# Reading a nanobody interface on an OST-HTH/LOTUS domain

Target, an OST-HTH/LOTUS domain protein from the Rhizobium/Agrobacterium group: MPQKSKIDKALISMLSKAVTATADEDGWVNLGAVGSHVAKQSPEFDSRNYGFARLSDLVEATGKFDIDRSGRTQKGVLIHLKTVPTTTKK

Starting nanobody: EVKLVESGGGLVQPGGSLRLSCAASGSLSIFEYIGWYRQTPGKQRDLVADISRSGNTEYGDSVKGRFTISRDNTKNTVYLQMNSLKPEDTAVYYCYGRDWSDTEYWGQGTQVTVSS

Modelled complex:
């Protein structure tokens, strides 16, 4: 097994770019399209390198995406880029 | 919908070899992982081997060193080379794929019997 990689800004940027490249106007996108886009751009990409069995688990662990696992569309998991939380100053 | 079709099963003597093939009806690129599970009557399906799109492989403990998984993206086919077969390898072997969206695909299964 390859060594585990840390979730970092490069990974989050790559995922966010894939979502932007594949999402509709409402921002929701099928995770299959995101995964295919990432794999094309980074052929060595593998969720297991980050310690996660599934892309959906890796995406969730970043904390930057909303995930719909309901199967509502019958097209698998959907994701959306989260709104950045507002930080309250002291 | 993508279909997975296994071939190559059969009867073989202990110590023998078989090669299983799993042909996908579409591109293997939709799968995050594709590979093989096996099942004996009354038991759960167990991981035999899988391979990711990047080429990373995983094997069940009981088959490490004896089985080798590989993929041919131009033929949309995954292979399982099974060497040094033992009677405990007797099972129905299922091709299994999970796409990037967590959808799972299963083949119909092919019987492998290792017996004297």
């Amino acid at each position: 097994m390859p060594q585990k990689s840390k979730i970092d800004k490069a990974l989050i940027s790559m995922l966010s770019k894939a979502v932007t490249a594949t999402a509709d106007e409402d921002g929701w996108v099928n995770l299959g399209a995101v995964g295919s886009h990432v794999a094309k751009q980074s052929p060595e990409f593998d969720s297991r390198n980050y310690g996660f069995a599934r892309l959906s688990d890796l995406v969730e662990a970043t904390g930057k995406f909303d995930i719909d696992r309901s199967g509502r569309t019958q097209k698998g998991v959907l994701i959306h880029l989260k709104t950045v939380p507002t930080t309250t100053k002291k | 919908e993508v279909k997975l079709v296994e071939s190559g099963g059969g009867l073989v003597q202990p110590g023998g070899s078989l090669r299983l093939s799993c042909a996908a009806s579409g591109s293997l690129s939709i799968f995050e992982y594709i590979g093989w599970y096996r099942q004996t009557p009354g038991k759960q399906r167990d991981l035999v081997a899988d391979i990711s799109r990047s080429g990373n492989t995983e094997y069940g403990d009981s088959v490490k060193g004896r089985f080798t998984i590989s993929r041919d993206n131009t033929k949309n086919t995954v292979y399982l080379q099974m060497n040094s077969l033992k009677p405990e390898d007797t099972a129905v072997y299922y091709c299994y794929g999970r796409d990037w969206s967590d959808t799972e695909y299963w083949g119909q299964g092919t019987q492998v019997t290792v017996s004297s």

The target's site includes a helical face bearing Gly32, Gly35 and Ala39, a stretch from Glu44 to Ser56, and a region around Gly76. All structures and binding effects here are computed, not measured. Residues are numbered sequentially along each chain, without an antibody scheme. Each mutant is built from and compared with the reference, the best design so far.

## 1. Position 54

Alanine in place of Ser54, in CDR2, is expected to give a stronger binder and becomes the reference. Serine hydrogen-bonds to the target's Asp46 and rests against Glu44; alanine keeps only the Glu44 contact. The binder's Asn56 also loses its bond to target Asn49, while its Asp102 gains a salt bridge to target Arg69. The hydroxyl seems dispensable, perhaps because other CDR2 residues already serve Asp46.

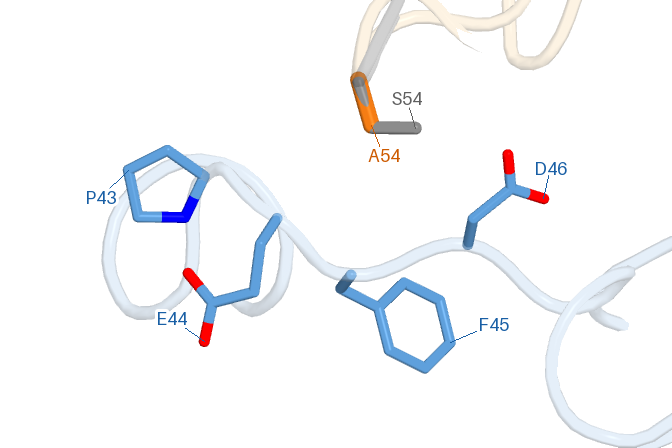
Alanine (orange) in place of Ser54 (gray), with target residues Glu44 and Asp46 among those in blue. Throughout, dashed lines are the polar contacts of just the one model drawn; only those that persist from model to model count as bonds in the text.

## 2. Position 100

With tyrosine in place of Trp100, in CDR3, binding is expected to strengthen, and the substitution is kept. Tyrosine retains the target's Gly32, Gly35 and Leu55 but no longer reaches Ala39 or Phe45. Glycines leave a helix surface open to a flat ring, and the smaller ring may settle there more comfortably. The binder's Ser101 also gains a hydrogen bond to the target's Gly32 backbone.

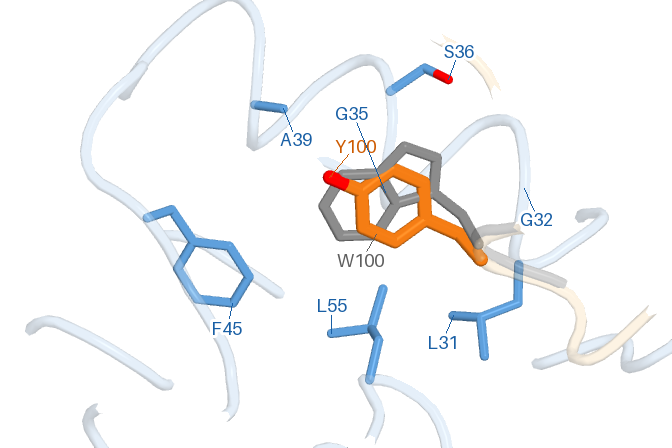
Tyrosine in place of Trp100, near target Gly32, Gly35 and Leu55.

## 3. Positions 29 and 103

Leucine in place of Ser29 (CDR1) and valine in place of Thr103 (CDR3) together make an expected stronger binder, the new reference. Serine grazes the target's Ser36, whereas leucine finds no stable partner. Threonine brushes target Gly76, and valine also skims Arg72 and Thr73.

Nearby, the binder's Arg98 gains a bond to the target's Ala53 backbone and Asp102 settles against target Arg72, while Ser101 trades hydrogen bonds for contact with target Leu31. CDR3 may be better seated, but neither substitution can be credited alone.

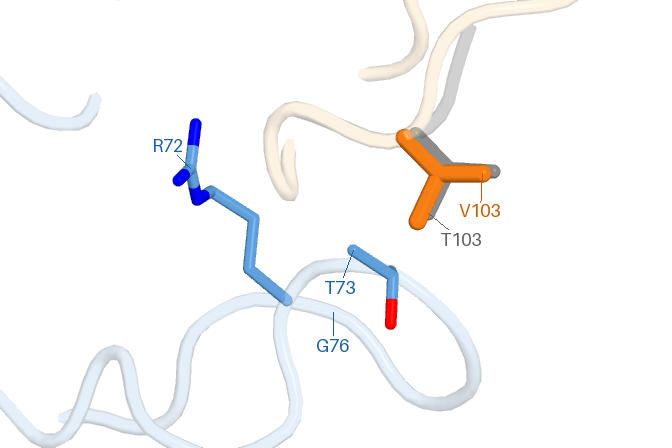
Valine in place of Thr103, near target Arg72, Thr73 and Gly76.

## 4. Position 100

Valine in place of Tyr100 is expected to be a much weaker binder and is dropped. No reliable pose emerges. A short, branched side chain probably cannot span the target's Gly35 and Leu55 as the ring does.

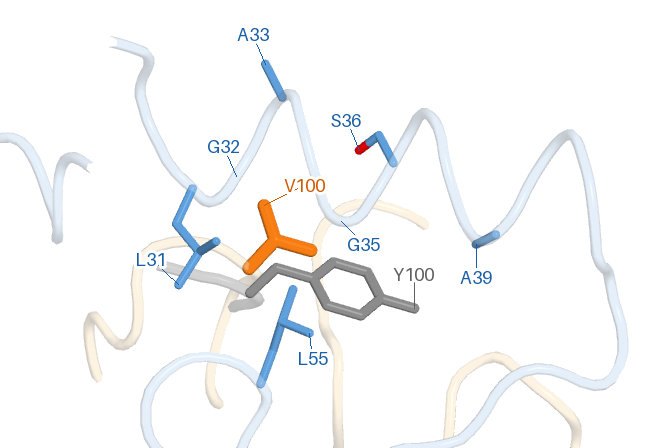
Valine in place of Tyr100, overlaid on the reference pose near target Gly35 and Leu55.

## 5. Position 103

The mutant with glutamate in place of Val103 is expected to bind more weakly, so valine stays. Glutamate turns a glancing contact into packing and a backbone hydrogen bond at the target's Gly76. However, the binder's Asp102 loses its contacts with target Arg54 and Arg72, and Arg98 its bond to target Ala53. The new bond may come at the neighbors' expense.

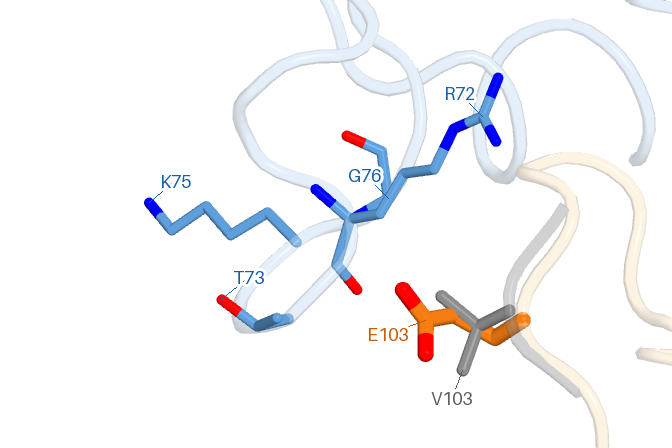
Glutamate in place of Val103, near target Arg72 and Gly76.

## 6. Position 100

Tryptophan in place of Tyr100 gives an expected weaker binder, and the reference stands. The larger ring adds the target's Gly32 and Phe45 to Gly35 and Leu55, but the binder's Asp102 loses its hold on target Arg54 and Arg72. Covering more surface need not mean fitting better.

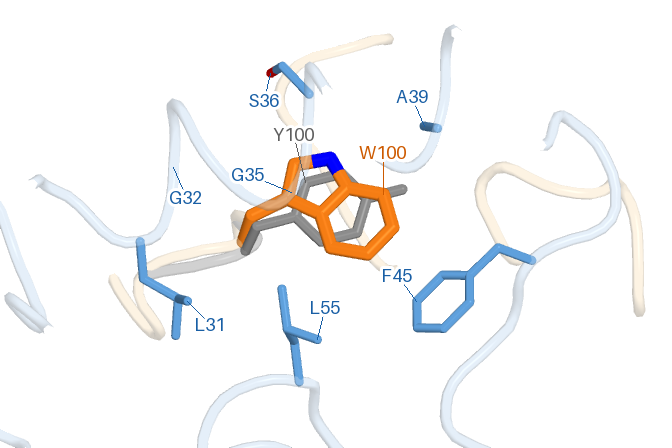
Tryptophan in place of Tyr100, near target Gly32, Gly35, Phe45 and Leu55.

## 7. Position 52

Alanine in place of Ser52, in CDR2, is expected to bind about as well as the reference and is not adopted. A hydrogen bond to the target's Asp46 gives way to a faint touch. That bond appears to add little, possibly because water satisfies a carboxylate about as well.

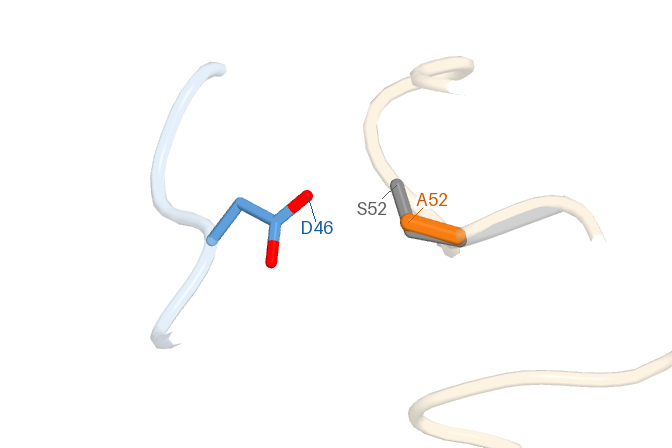
Alanine in place of Ser52, beside target Asp46.

## 8. Positions 32 and 53

Arginine in place of Glu32 (CDR1), with lysine in place of Arg53 (CDR2), is expected to weaken binding greatly. Both are discarded. In the reference, Glu32 hydrogen-bonds to the target's Ser47 and Leu55 backbone and lies against Arg54, while the binder's Arg53 rests on target Ala39. The mutant has no dependable pose. Reversing a charge beside a target arginine is the likelier cause, though the pairing leaves this unproven.

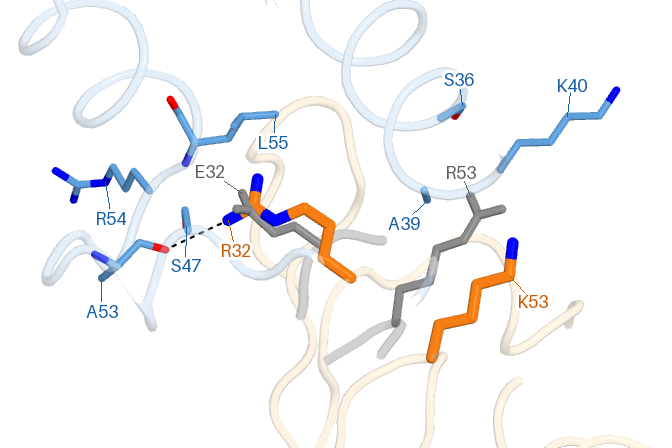
Arginine in place of Glu32 and lysine in place of Arg53, near target Ala39, Ser47, Arg54 and Leu55.

## 9. Positions 50 and 53

A weaker binder is expected from proline in place of Asp50 and tryptophan in place of Arg53, both in CDR2, so neither is kept. Tryptophan preserves contact with the target's Ala39 and adds a bond to its backbone. Proline forfeits the salt bridge to target Arg48, and the binder's Tyr33 and Glu58 lose contacts with that arginine too. These losses may outweigh the gain, although the substitutions are not separated.

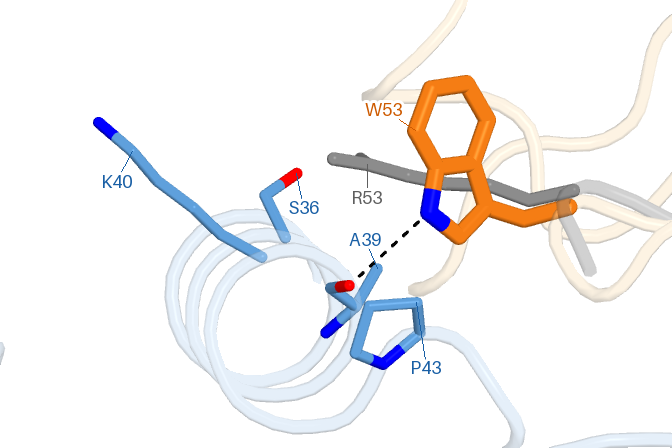
Tryptophan in place of Arg53, near target Ser36, Ala39, Lys40 and Pro43.

## 10. Position 53

Phenylalanine in place of Arg53 leaves expected binding about the same, and arginine stays. The ring keeps the target's Ala39 and adds Pro43, while the binder's Leu29 comes to rest on the target's helix. Position 53 apparently needs no positive charge, and the extra packing brings no clear benefit.

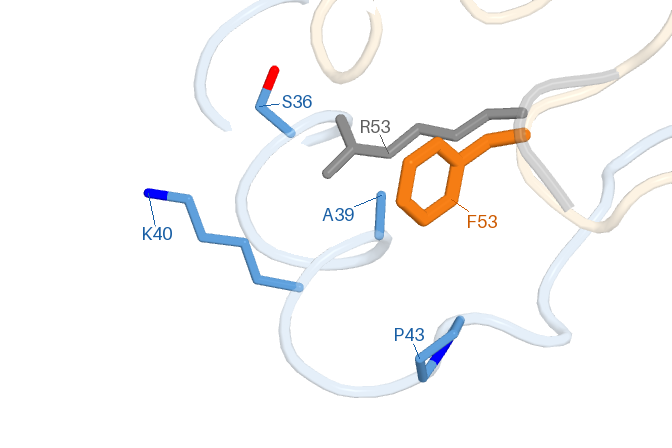
Phenylalanine in place of Arg53, near target Ala39 and Pro43.

## 11. Position 101

Lysine in place of Ser101, in CDR3, is expected to be a far weaker binder and is set aside. Serine nestles against the target's Leu31 and Gly76 and pairs backbone to backbone with Val77. Lysine keeps that pairing but shifts from Leu31 to Asn30 and Gly32, and the binder's Asp102 loses its contacts with target Arg54 and Arg72. The long chain probably crowds a tight spot.

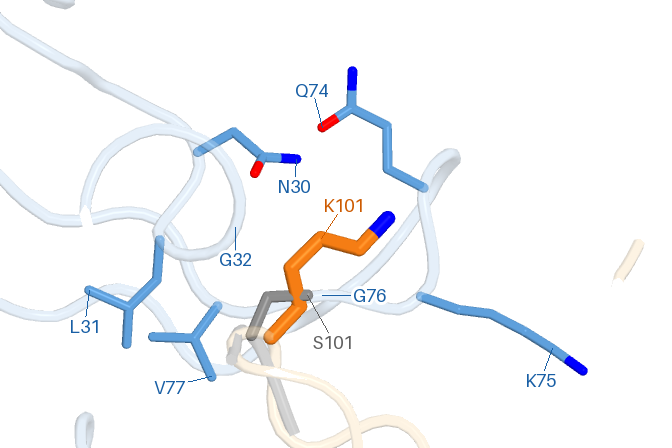
Lysine in place of Ser101, near target Asn30, Leu31, Gly32, Gly76 and Val77.

## 12. Position 101

Binding is expected to be much weaker with valine in place of Ser101, so the reference is unchanged. No convincing pose is found. With the two backbones so close, there may be no room for a branched side chain.

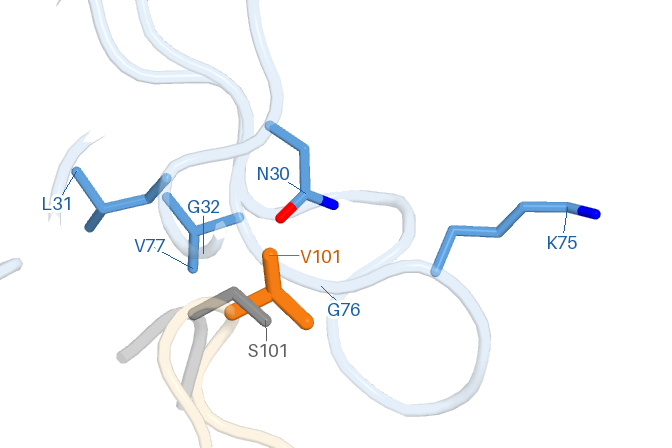
Valine in place of Ser101, overlaid on the reference pose near target Leu31, Gly76 and Val77.

## 13. Position 100

Leucine in place of Tyr100 makes an expected far weaker binder and is not retained. It touches the target's Gly32 and Gly35 but misses Leu55, and the binder's Asp102 slips off target Arg72. New hydrogen bonds elsewhere do not compensate. Hydrophobicity seems insufficient without a ring's shape and reach.

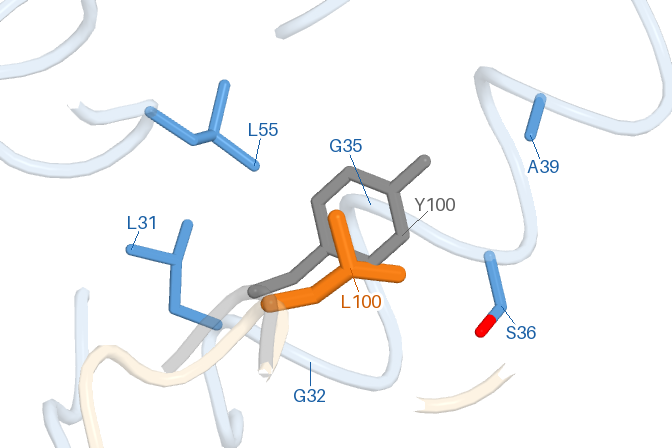
Leucine in place of Tyr100, near target Gly32, Gly35 and Leu55.

## 14. Position 101

With threonine in place of Ser101, a much weaker binder is expected, and serine remains. The pose becomes too uncertain to read. Threonine keeps the hydroxyl and adds only a methyl group, which points to limited space, as lysine and valine do.

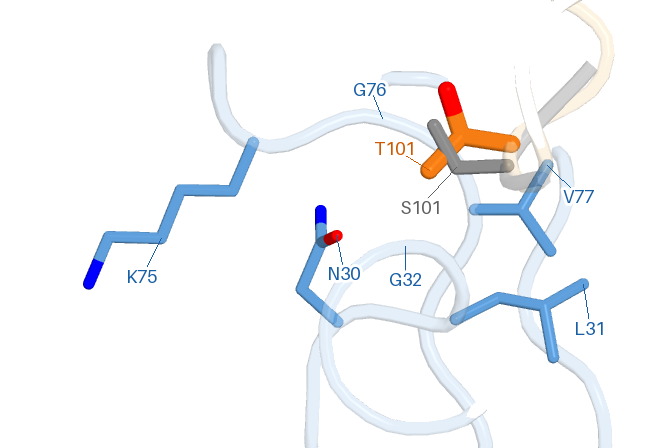
Threonine in place of Ser101, near target Leu31, Gly76 and Val77.

## 15. Position 33

Alanine in place of Tyr33, in CDR1, is expected to be a stronger binder and becomes the reference. Tyrosine hydrogen-bonds to the target's Asp46 and Arg48 and leans on the arginine; alanine only grazes Arg48. The binder's Glu58 also loses its salt bridge to Arg48. In exchange, its Ala54 meets target Asp46, and its Asn56 backbone bonds to Arg48. Removing the ring may let CDR2 sit closer.

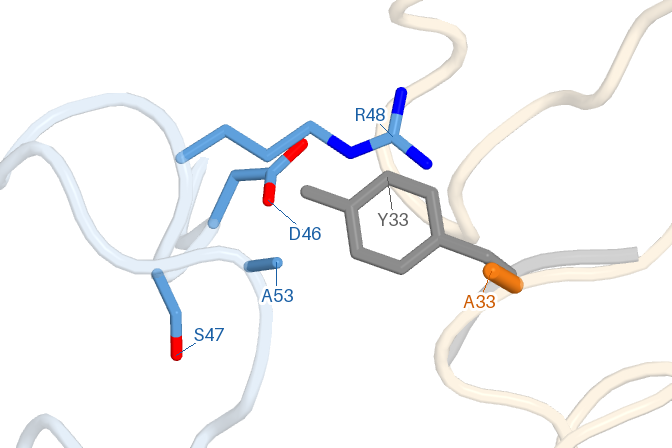
Alanine in place of Tyr33, near target Asp46 and Arg48.

## 16. Position 100

On this reference, tryptophan in place of Tyr100 is expected to bind more weakly and is dropped. It extends tyrosine's footprint to the target's Ala39 and Phe45, but the binder's Arg98 now lies near the like-charged target Arg48. The side effect differs from mutant 6, yet both suggest that the bulkier ring disturbs its neighbors.

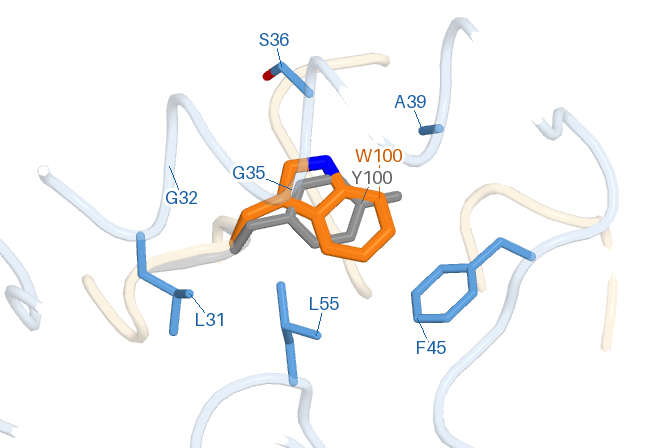
Tryptophan in place of Tyr100, near target Gly35, Ala39, Phe45 and Leu55.

## 17. Position 100

Leucine in place of Tyr100 is expected to weaken binding sharply here too, so tyrosine stays. Leucine holds the target's Gly35 but loses Gly32 and Leu55. As in mutant 13, the missing Leu55 contact suggests that it cannot bridge this patch.

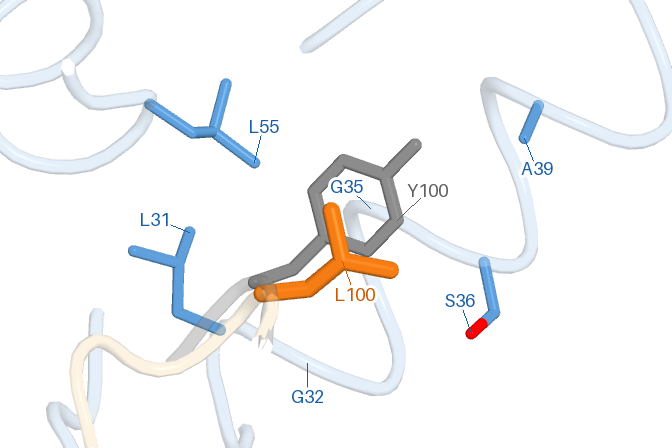
Leucine in place of Tyr100, near target Gly32, Gly35 and Leu55.

## What the target wants

The best design is mutant 15: EVKLVESGGGLVQPGGSLRLSCAASGSLLIFEAIGWYRQTPGKQRDLVADISRAGNTEYGDSVKGRFTISRDNTKNTVYLQMNSLKPEDTAVYYCYGRDYSDVEYWGQGTQVTVSS

It carries Leu29, Ala33, Ala54, Tyr100 and Val103, has a confidently modelled interface, and is expected to be a far stronger binder than the starting nanobody.

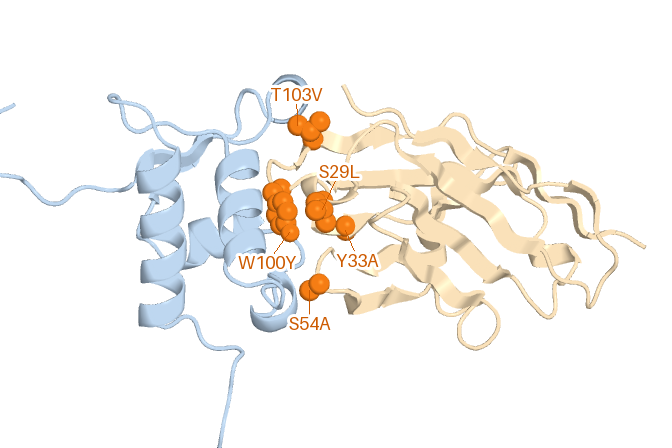
The final complex, with the target pale blue, the binder pale orange and the changed side chains as orange spheres.

In CDR3, the predictions favor tyrosine at position 100, lying across the target's Gly32, Gly35 and Leu55, and a small, unbranched serine at 101, beside target Val77. They favor valine over glutamate at 103. The binder's Asp102, never itself varied, forms salt bridges with target Arg54 and Arg72, and several expected weaker binders disturb its contacts.

In CDR1 and CDR2, the predictions favor alanine at 33 and 54, and tolerate alanine at 52 or phenylalanine at 53. The acidic Glu32 and Asp50, facing the target's Arg54 and Arg48 respectively, appear worth keeping, although each is changed only in a pair.

The predictions argue against tryptophan and especially valine or leucine at 100, against added bulk at 101, and against gaining one contact by unsettling those around it.